Changes to a nanobody against ribonuclease P protein component

The target is the ribonuclease P protein component of Candidatus Ornithobacterium hominis: MKHKFPKKEKLIHKKRFDFLFSEGKSLKSYPIQAIYLSLEMPCFADFQASNHSEVAFAVPKRHFKKAVDRNKIKRRMREAFRLNKRKLKGNFIIIFIYKSRSYSDYIMVEKSIIHLLEEINEKALS

The starting nanobody, numbered sequentially like the target, is: QVQLQESGGGVVGPGGSLRLACAFSGRESDGQMNAWFRQTPGEERDFVAAILGDVDFNSYGDFVEGRFTITRDNAKNTVNLQMNFLKPEDTADYYCAARSLYDDGKRTVYWGQGTQVTVSS

Co-folded model of the target and the binder:
């Protein structure tokens, strides 16, 4: 029988999401917006610490009706993050949201991701 | 400002279903993260579900156990919570909430007035 995930640990994990909703900060770098929260906040002190950031990528259905188009954009953002995630200083929860109605080439997506990661670092140190 | 108006609460027997709706009005409709919370007397608000505007991104509290579904209806500008297989433990005031994704670093959350759900033994 598979080991079940303990209820207390699930509650703590979902509390991270609650705090992202209520306490998360927002940054913009066209064509992408980030909503983020540091995993080092005191409210996470009793949780078994994650050694990595938790990220999600979102593309509005209103801007792109076809799922294949949304997945293509998500894949570009995910690759840009993967290649640049070591620039991030600390562990965060981040949602990256593509805000443009037009496709952007990979270079533009990557520049935006890099800029957002640098801004997250700067504001987290203050 | 964003205004939130909840509806659909009521009394239901165990195993029953209810559908809550939260209507949004105001300046921001396509750039919101929307959520449902619930509260029983003497306790803090407990997370039920969240949805990120009109994207396929949602999350649920552990106690939901697959029984609830959050959706967004763009035509009606509502966020809905379908609640199935209700238990007495689900008795609470249910609040919808919204957070703008266009805030320049602000963390403003707007709350509705709540709707009571009662699951009688």
């Amino acid at each position: 029988m598979k080991h079940k995930f303990p209820k207390k640990e699930k509650l703590i994990h979902k509390k991270r999401f609650d705090f992202l909703f209520s306490e998360g900060k927002s940054l913009k770098s066209y064509p992408i917006q980030a909503i983020y929260l540091s995993l080092e906040m005191p409210c996470f002190a009793d949780f078994q610490a994650s050694n990595h950031s938790e990220v999600a990528f979102a593309v509005p259905k209103r801007h792109f009706k076809k799922a294949v188009d949304r997945n293509k954009i998500k894949r570009r953002m995910r690759e840009a993050f993967r290649l640049n995630k070591r620039k991030l200083k600390g562990n965060f929860i981040i949602i990256f949201i593509y805000k443009s109605r037009s496709y952007s080439d990979y270079i533009m997506v990557e520049k935006s991701i890099i800029h957002l990661l640098e801004e997250i670092n700067e504001k987290a140190l203050s | 400002q964003v205004q939130l108006q909840e509806s659909g609460g009521g009394v239901v027997g165990p195993g029953g279903s209810l559908r809550l709706a939260c209507a949004f009005s105001g300046r921001e409709s396509d750039g919101q993260m929307n959520a449902w919370f619930r509260q029983t007397p003497g306790e803090e608000r407990d997370f039920v579900a969240a949805i990120l505007g009109d994207v396929d991104f949602n999350s649920y509290g552990d106690f939901v156990e697959g029984r609830f579904t959050i959706t967004r209806d763009n035509a009606k500008n509502t966020v809905n919570l379908q609640m199935n297989f209700l238990k007495p433990e689900d008795t609470a005031d249910y609040y919808c909430a919204a957070r703008s994704l266009y805030d320049d670093g602000k963390r403003t959350v707007y709350w509705g007035q709540g709707t009571q759900v009662t699951v009688s033994s």

All structures and outcomes here are computed predictions, and none has been tested by experiment.

Step 1. Methionine in place of the binder's Phe57, with isoleucine in place of Val109, boosts predicted affinity. Met57 in CDR2 covers the target's Phe17, Ala56 and Ile95 as the ring did, and Ile109 in CDR3 stays against target Phe21. Elsewhere, binder Asp56 loosens from Lys61 and binder Arg107 loses its salt bridge to Glu23. A flexible methionine or a larger isoleucine may fit these nonpolar surfaces better, but their contributions cannot be separated. Both enter the working design.

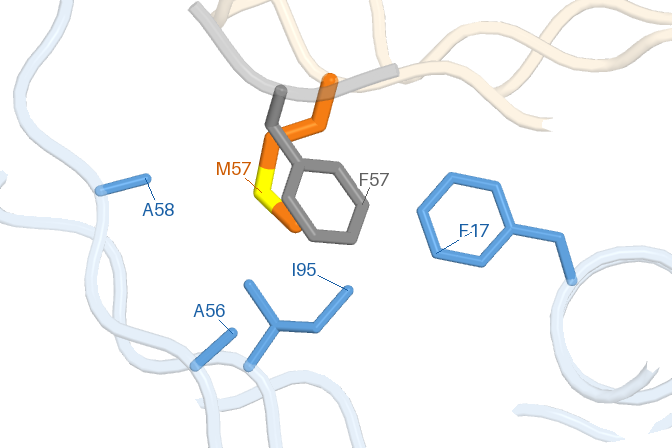
Methionine in place of Phe57 near target Phe17, Ala56, Ala58 and Ile95, with the old side chain gray, the new one orange and the target's residues blue. Only one of the repeated predictions is pictured each time, with dashes for its possible hydrogen bonds; some don't hold up in repeat predictions, and the text doesn't count them.

Step 2. With tryptophan in place of both Asp56 and Met57, and methionine in place of Ala98, the binder is expected to bind less readily. Trp57 keeps the target's Phe17 and Ala56 but loses Ile95, suggesting that the broad indole fits this patch poorly. Trp56 gives up the aspartate's faint contact with target Lys61, while position 98 still only grazes target Phe21. The changes are dropped.

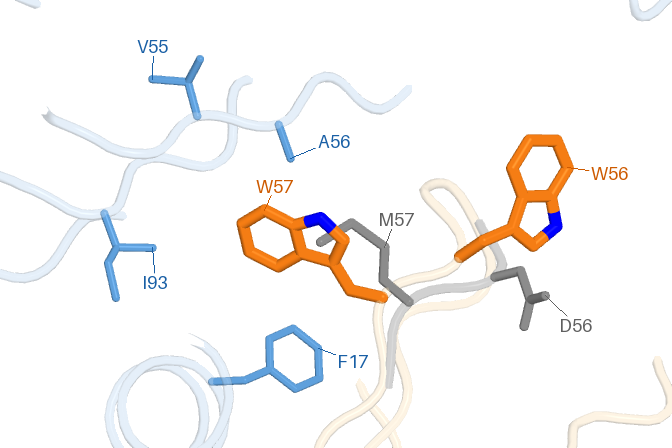
Tryptophan in place of Met57 and Asp56 near target Phe17, Val55, Ala56 and Ile93, with the old binder laid onto the new pose.

Step 3. Introducing histidine in place of Tyr102, asparagine in place of Lys106 and tyrosine in place of Ile109, all in CDR3, lowers predicted affinity. Tyr109 still rests on the target's Phe21 and adds a hydrogen bond to the Ser22 backbone. Position 102 trades glancing contacts with target Lys28 and Lys99 for one with Ser26, and position 106 has no lasting contact either way. These contacts do not explain the decline, and none of the changes is kept.

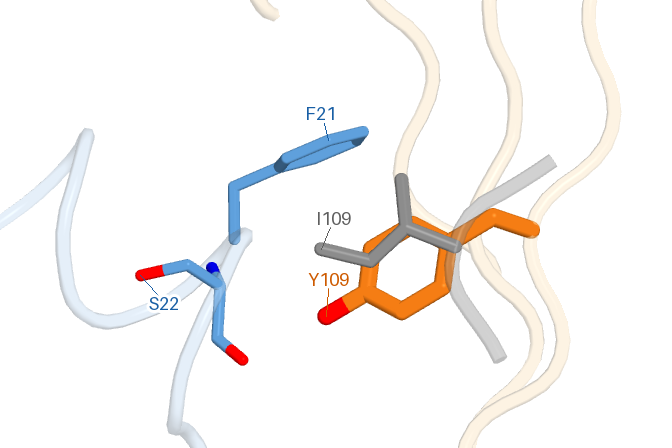
Tyrosine in place of Ile109 beside target Phe21 and Ser22.

Step 4. When methionine in place of Leu52, alanine in place of Val55 and proline in place of Tyr102 enter the working design, modelled binding holds about steady. Met52 keeps the target's Ile95 and Ile97 and exchanges Ile35 for Phe17. The shorter Ala55 retains target Ala58 but loses Pro60, and Pro102 makes no stable contact. New contacts, including binder Asp54 against Pro60, may offset the losses. The working design stays as it was.

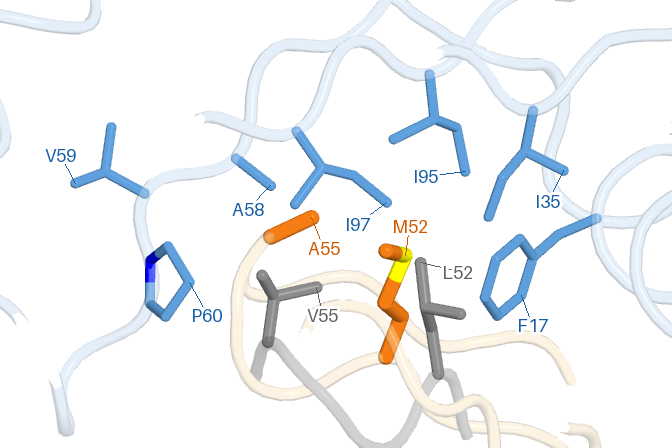
Methionine in place of Leu52 and alanine in place of Val55 near target Phe17, Ile35, Ala58, Pro60, Ile95 and Ile97.

Step 5. Glutamate in place of Ala35, valine in place of Leu52 and phenylalanine in place of Tyr102 severely compromise predicted affinity. No reliable bound arrangement emerges, so only the old contacts can guide interpretation. Ala35 in CDR1 lies against the target's Phe21, where burying a carboxylate would probably be costly. Valine may also fall short of the target's Ile35, Ile95 and Ile97, which Leu52 reaches. No single cause can be assigned, and the set is discarded.

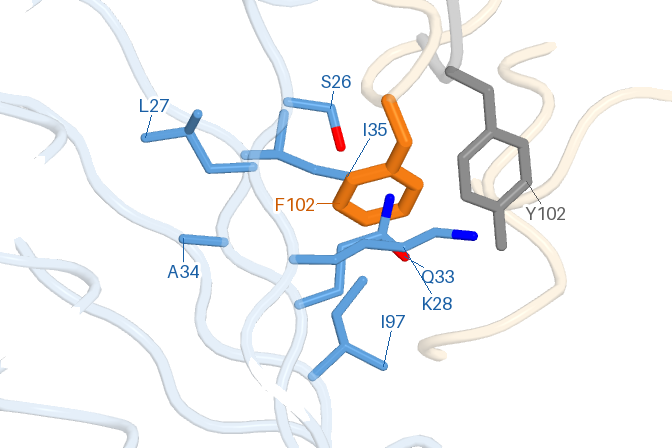
Phenylalanine in place of Tyr102 near target Ser26, Lys28, Gln33 and Ile35, with the variant laid onto the earlier design's pose.

Step 6. Carrying tyrosine in place of Leu52, lysine in place of Gly53 and threonine in place of Asp56, the binder is predicted to bind far less readily. Its placement on the target becomes uncertain. Tyrosine might crowd the target isoleucines that Leu52 touches. Gly53 has no steady contact, but its backbone freedom may help shape CDR2, while Asp56 only brushes target Lys61. The working design is retained.

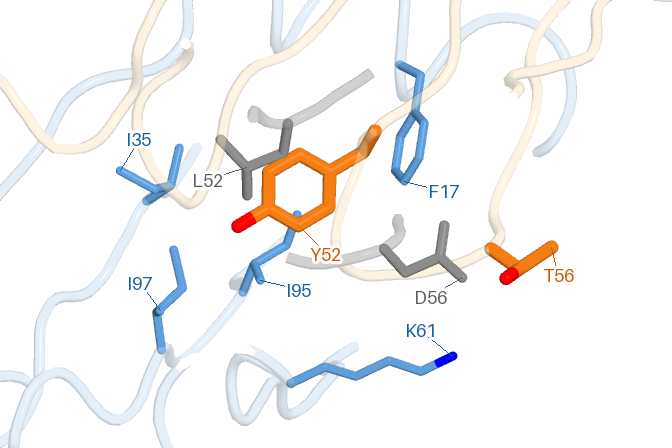
Tyrosine in place of Leu52 and threonine in place of Asp56 near target Phe17, Ile35, Lys61, Ile95 and Ile97.

Step 7. Introducing leucine in place of Val55, glutamine in place of Asn58 and leucine in place of Ala97 sharply lowers predicted affinity. The complex cannot be modelled with confidence. In the working design, Val55 meets the target's Ala58 and Pro60, Asn58 skims Phe17, and Ala97 sits against Phe21. Each replacement is larger, so crowding is plausible, though where it arises is unresolved. All are set aside.

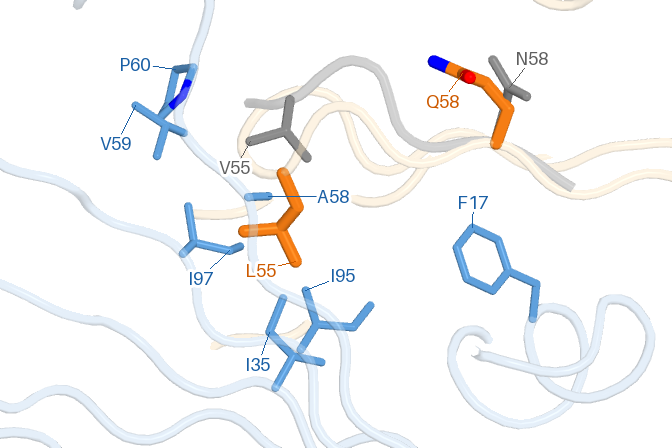
Leucine in place of Val55 and glutamine in place of Asn58 near target Phe17, Ala58 and Pro60, with the variant laid onto the earlier design's pose.

Step 8. When phenylalanine in place of Asp30, tyrosine in place of Arg99 and histidine in place of Tyr102 are introduced, predicted binding declines steeply. Here too there is no trustworthy bound structure. Binder Arg99 lies on the target's Phe21 and donates hydrogen bonds to the backbone of Phe21 and Gly24, an arrangement tyrosine is unlikely to reproduce. That loss is a reasonable suspect, since Asp30 and Tyr102 touch the target only lightly. The changes are not kept.

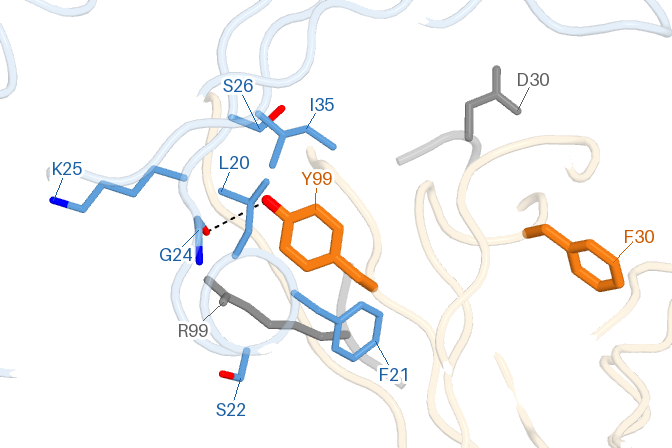
Tyrosine in place of Arg99 and phenylalanine in place of Asp30, with target Leu20, Phe21, Ser22 and Gly24.

Step 9. Phenylalanine in place of Leu101 boosts predicted affinity. The leucine in CDR3 rests only on the target's Ile35, whereas the phenylalanine also spreads over Gly24 and Ser26, and its backbone hydrogen-bonds to Ser26 and Gln33. The flat ring probably fills space beside the glycine and settles the loop against the target's strands. The gain belongs to this change alone, and it joins the working design.

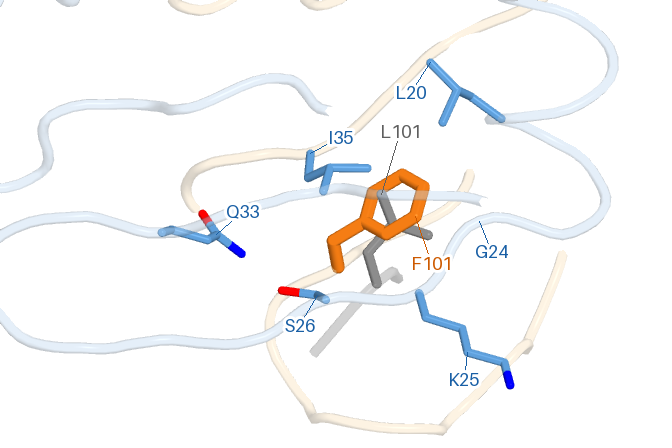
Phenylalanine in place of Leu101 near target Gly24, Ser26, Gln33 and Ile35.

Step 10. With lysine in place of Ser59, the binder is expected to bind less readily. Both side chains lie against the target's Phe17, so no lost contact accounts for the result. The neighboring stretch of target carries Lys14 and Lys15, and an added positive charge may be unwelcome there. Ser59 stays.

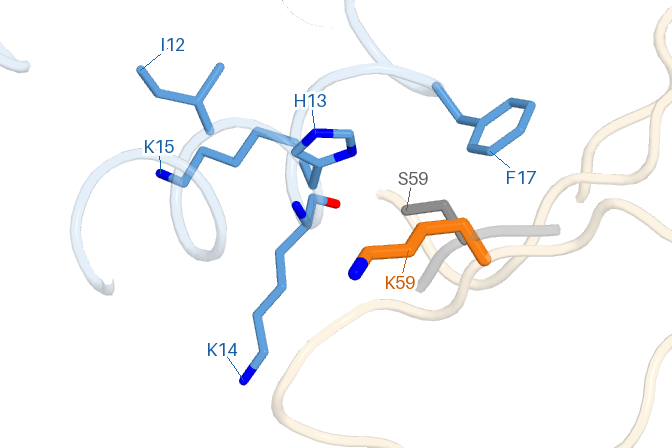
Lysine in place of Ser59 near target His13, Lys14, Lys15 and Phe17.

Step 11. Introducing glutamate in place of Asp54, serine in place of Asn58 and leucine in place of Gly105 raises predicted affinity. Asp54 forms a salt bridge with the target's Arg62, while the longer Glu54 pairs with target Lys99 and rests on Pro60. Position 58 still just skims target Phe17, and position 105 remains without a steady partner. The glutamate's reach is an attractive explanation, but the other changes could act through loop shape. All three are carried forward.

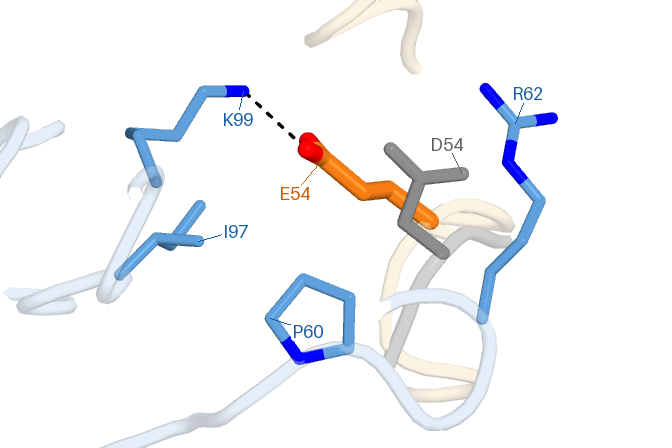
Glutamate in place of Asp54 near target Pro60, Arg62, Ile97 and Lys99.

Step 12. When isoleucine in place of Met33, methionine in place of Asn34 and lysine in place of Arg99 enter the working design, modelled binding declines sharply. Ile33 in CDR1 keeps the target's Phe21 but exchanges Phe17 for Leu20, and position 34 stays out of contact. The new lysine hydrogen-bonds to the target backbone at Phe21 but, unlike arginine, misses Gly24. Binder Phe47 also leaves Phe17, and Phe101 loses its backbone hydrogen bonds, suggesting a disturbance across the interface. The set is dropped.

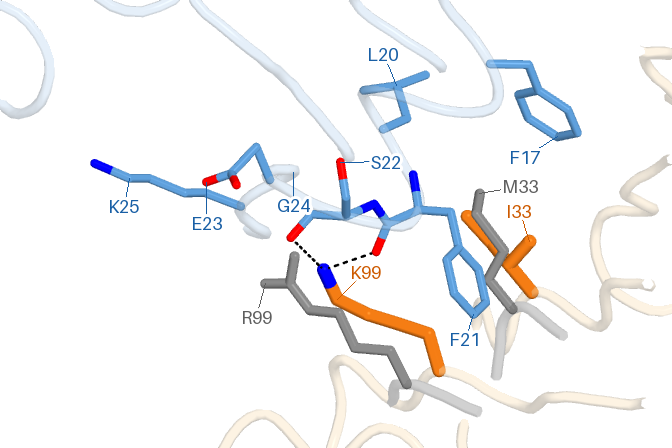
Lysine in place of Arg99 and isoleucine in place of Met33 near target Phe17, Leu20, Phe21 and Gly24.

Step 13. Isoleucine in place of Met33, on its own, severely compromises predicted affinity. Methionine spans the target's Phe17 and Phe21, but the shorter, branched isoleucine reaches only Phe21. Binder Phe47 again loses Phe17, and Phe101 loses its backbone bonds to Ser26 and Gln33. This change could therefore account for much of the previous step's decline, perhaps because methionine's long, flexible chain seats the binder across both rings. Met33 is retained.

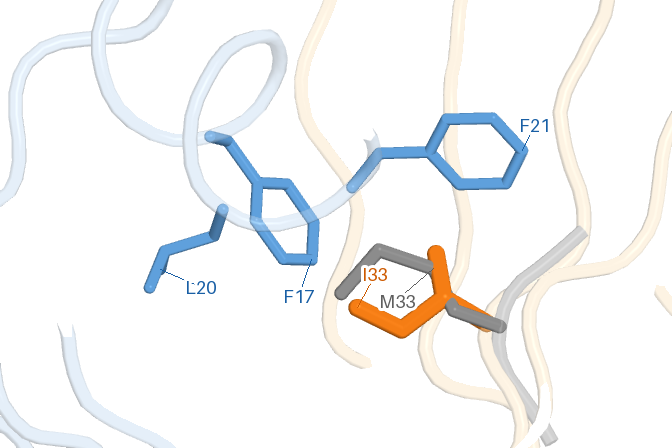
Isoleucine in place of Met33 near target Phe17, Leu20 and Phe21.

Step 14. Given lysine in place of Ser59, aspartate in place of Tyr102 and leucine in place of Ile109, the binder is predicted to bind less readily. In the working design Ser59 now hydrogen-bonds to the target's Lys14 backbone, and lysine forfeits that bond. Asp102 loses the backbone hydrogen bond that Tyr102 makes to target Lys28, while Leu109 keeps Phe21. The result agrees with step 10, though the lysine need not be the only cause. None is adopted.

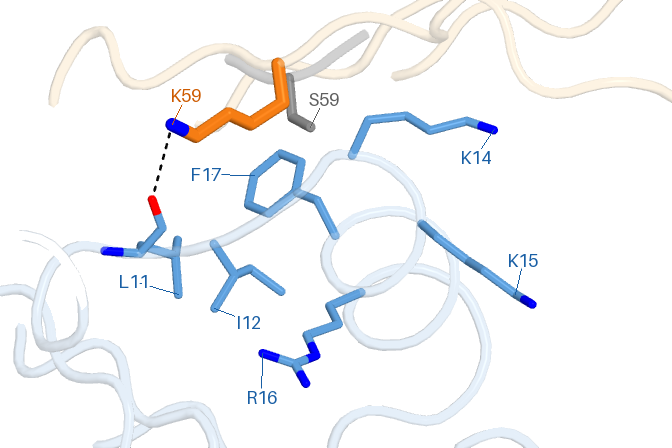
Lysine in place of Ser59 near target Lys14, Lys15, Arg16 and Phe17.

Step 15. Introducing isoleucine in place of Val55 greatly lowers predicted affinity. Isoleucine touches the target's Ala58 and Pro60 just as valine does, and binder Asp30 and Glu54 even gain salt bridges, so the contacts leave the result unexplained. Since alanine is tolerated in step 4 and leucine is part of the steep decline in step 7, the site may have no room beyond valine. Val55 remains.

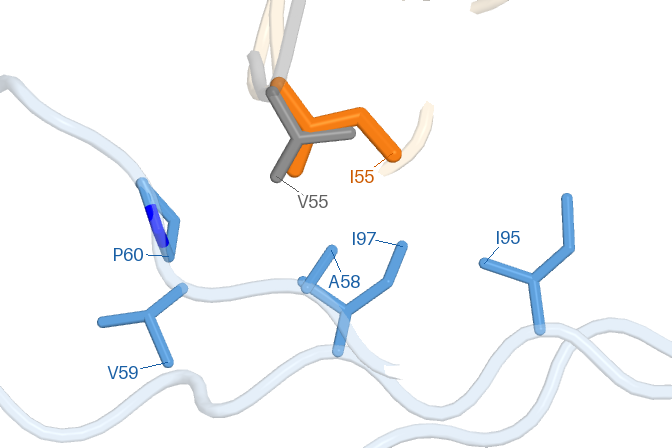
Isoleucine in place of Val55 near target Ala58, Val59, Pro60, Ile95 and Ile97.

Step 16. When isoleucine in place of Val55 is combined with lysine in place of Arg99, predicted binding declines steeply. Ile55 keeps the target's Ala58 but loses Pro60, and binder Met57 slips off Ile95. This time the lysine preserves arginine's bonds to the target backbone at Phe21 and Gly24. Because Ile55 alone brings a large predicted loss, the lysine's own effect remains unknown. Neither is kept.

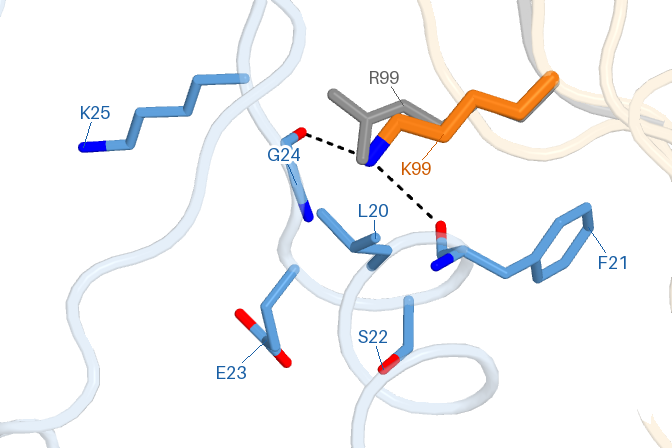
Lysine in place of Arg99 near target Leu20, Phe21, Ser22 and Gly24.

Step 17. Asparagine in place of Asp30 leaves predicted affinity about the same. The neutral amide gives up the aspartate's salt bridge with the target's Arg62 and finds no lasting partner, while binder Met57 gains a contact with Lys15. That salt bridge probably contributes little, as is common for charge pairs at the edge of an interface. The working design is unchanged.

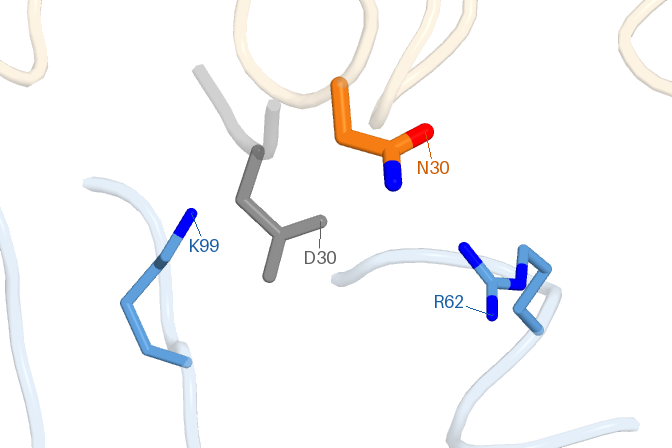
Asparagine in place of Asp30 near target Arg62 and Lys99.

The best design overall is that of step 11, which carries Glu54, Met57, Ser58, Phe101, Leu105 and Ile109. It is predicted to bind far better than the starting nanobody, with a confidently modelled interface.

Its sequence is: QVQLQESGGGVVGPGGSLRLACAFSGRESDGQMNAWFRQTPGEERDFVAAILGEVDMSSYGDFVEGRFTITRDNAKNTVNLQMNFLKPEDTADYYCAARSFYDDLKRTIYWGQGTQVTVSS

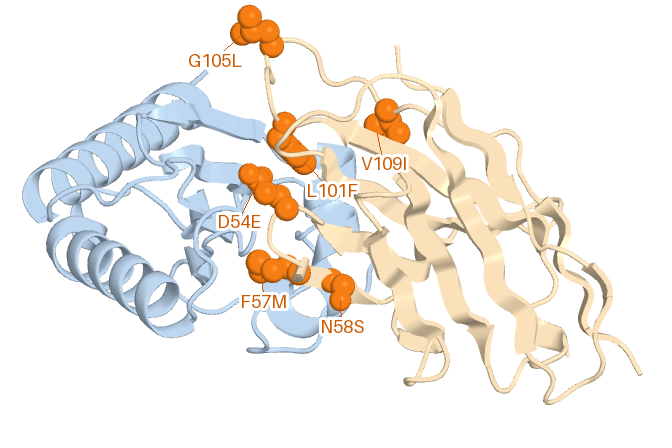
The whole final complex, with the target pale blue, the binder pale orange and the side chains that differ from the start as orange spheres.

The predictions favor a binder that encloses the target's helical Phe17 and Phe21 in nonpolar side chains. Binder Met33 spans both rings. Phe47, Ala50 and Met57 surround Phe17, while Ala35, Phe37, Ala97 and Ile109 surround Phe21, where Arg99 adds hydrogen bonds to the target backbone. On the adjoining strands, the models favor an aromatic ring at binder position 101, leucine or possibly methionine at 52, and nothing larger than valine at 55. An acidic side chain at 54 suits the target's Lys99 and Arg62, whereas the charge at binder position 30 appears dispensable.

The clearest things to avoid, each tested alone, are isoleucine at binder positions 33 and 55 and lysine at 59, where a small polar serine is favored. Tryptophan at 57, charge at 35, bulk at 97 and replacement of Arg99 also merit caution, although the evidence comes only from combined changes. Throughout, the predictions favor close fit over added size, and even a conservative replacement can be costly.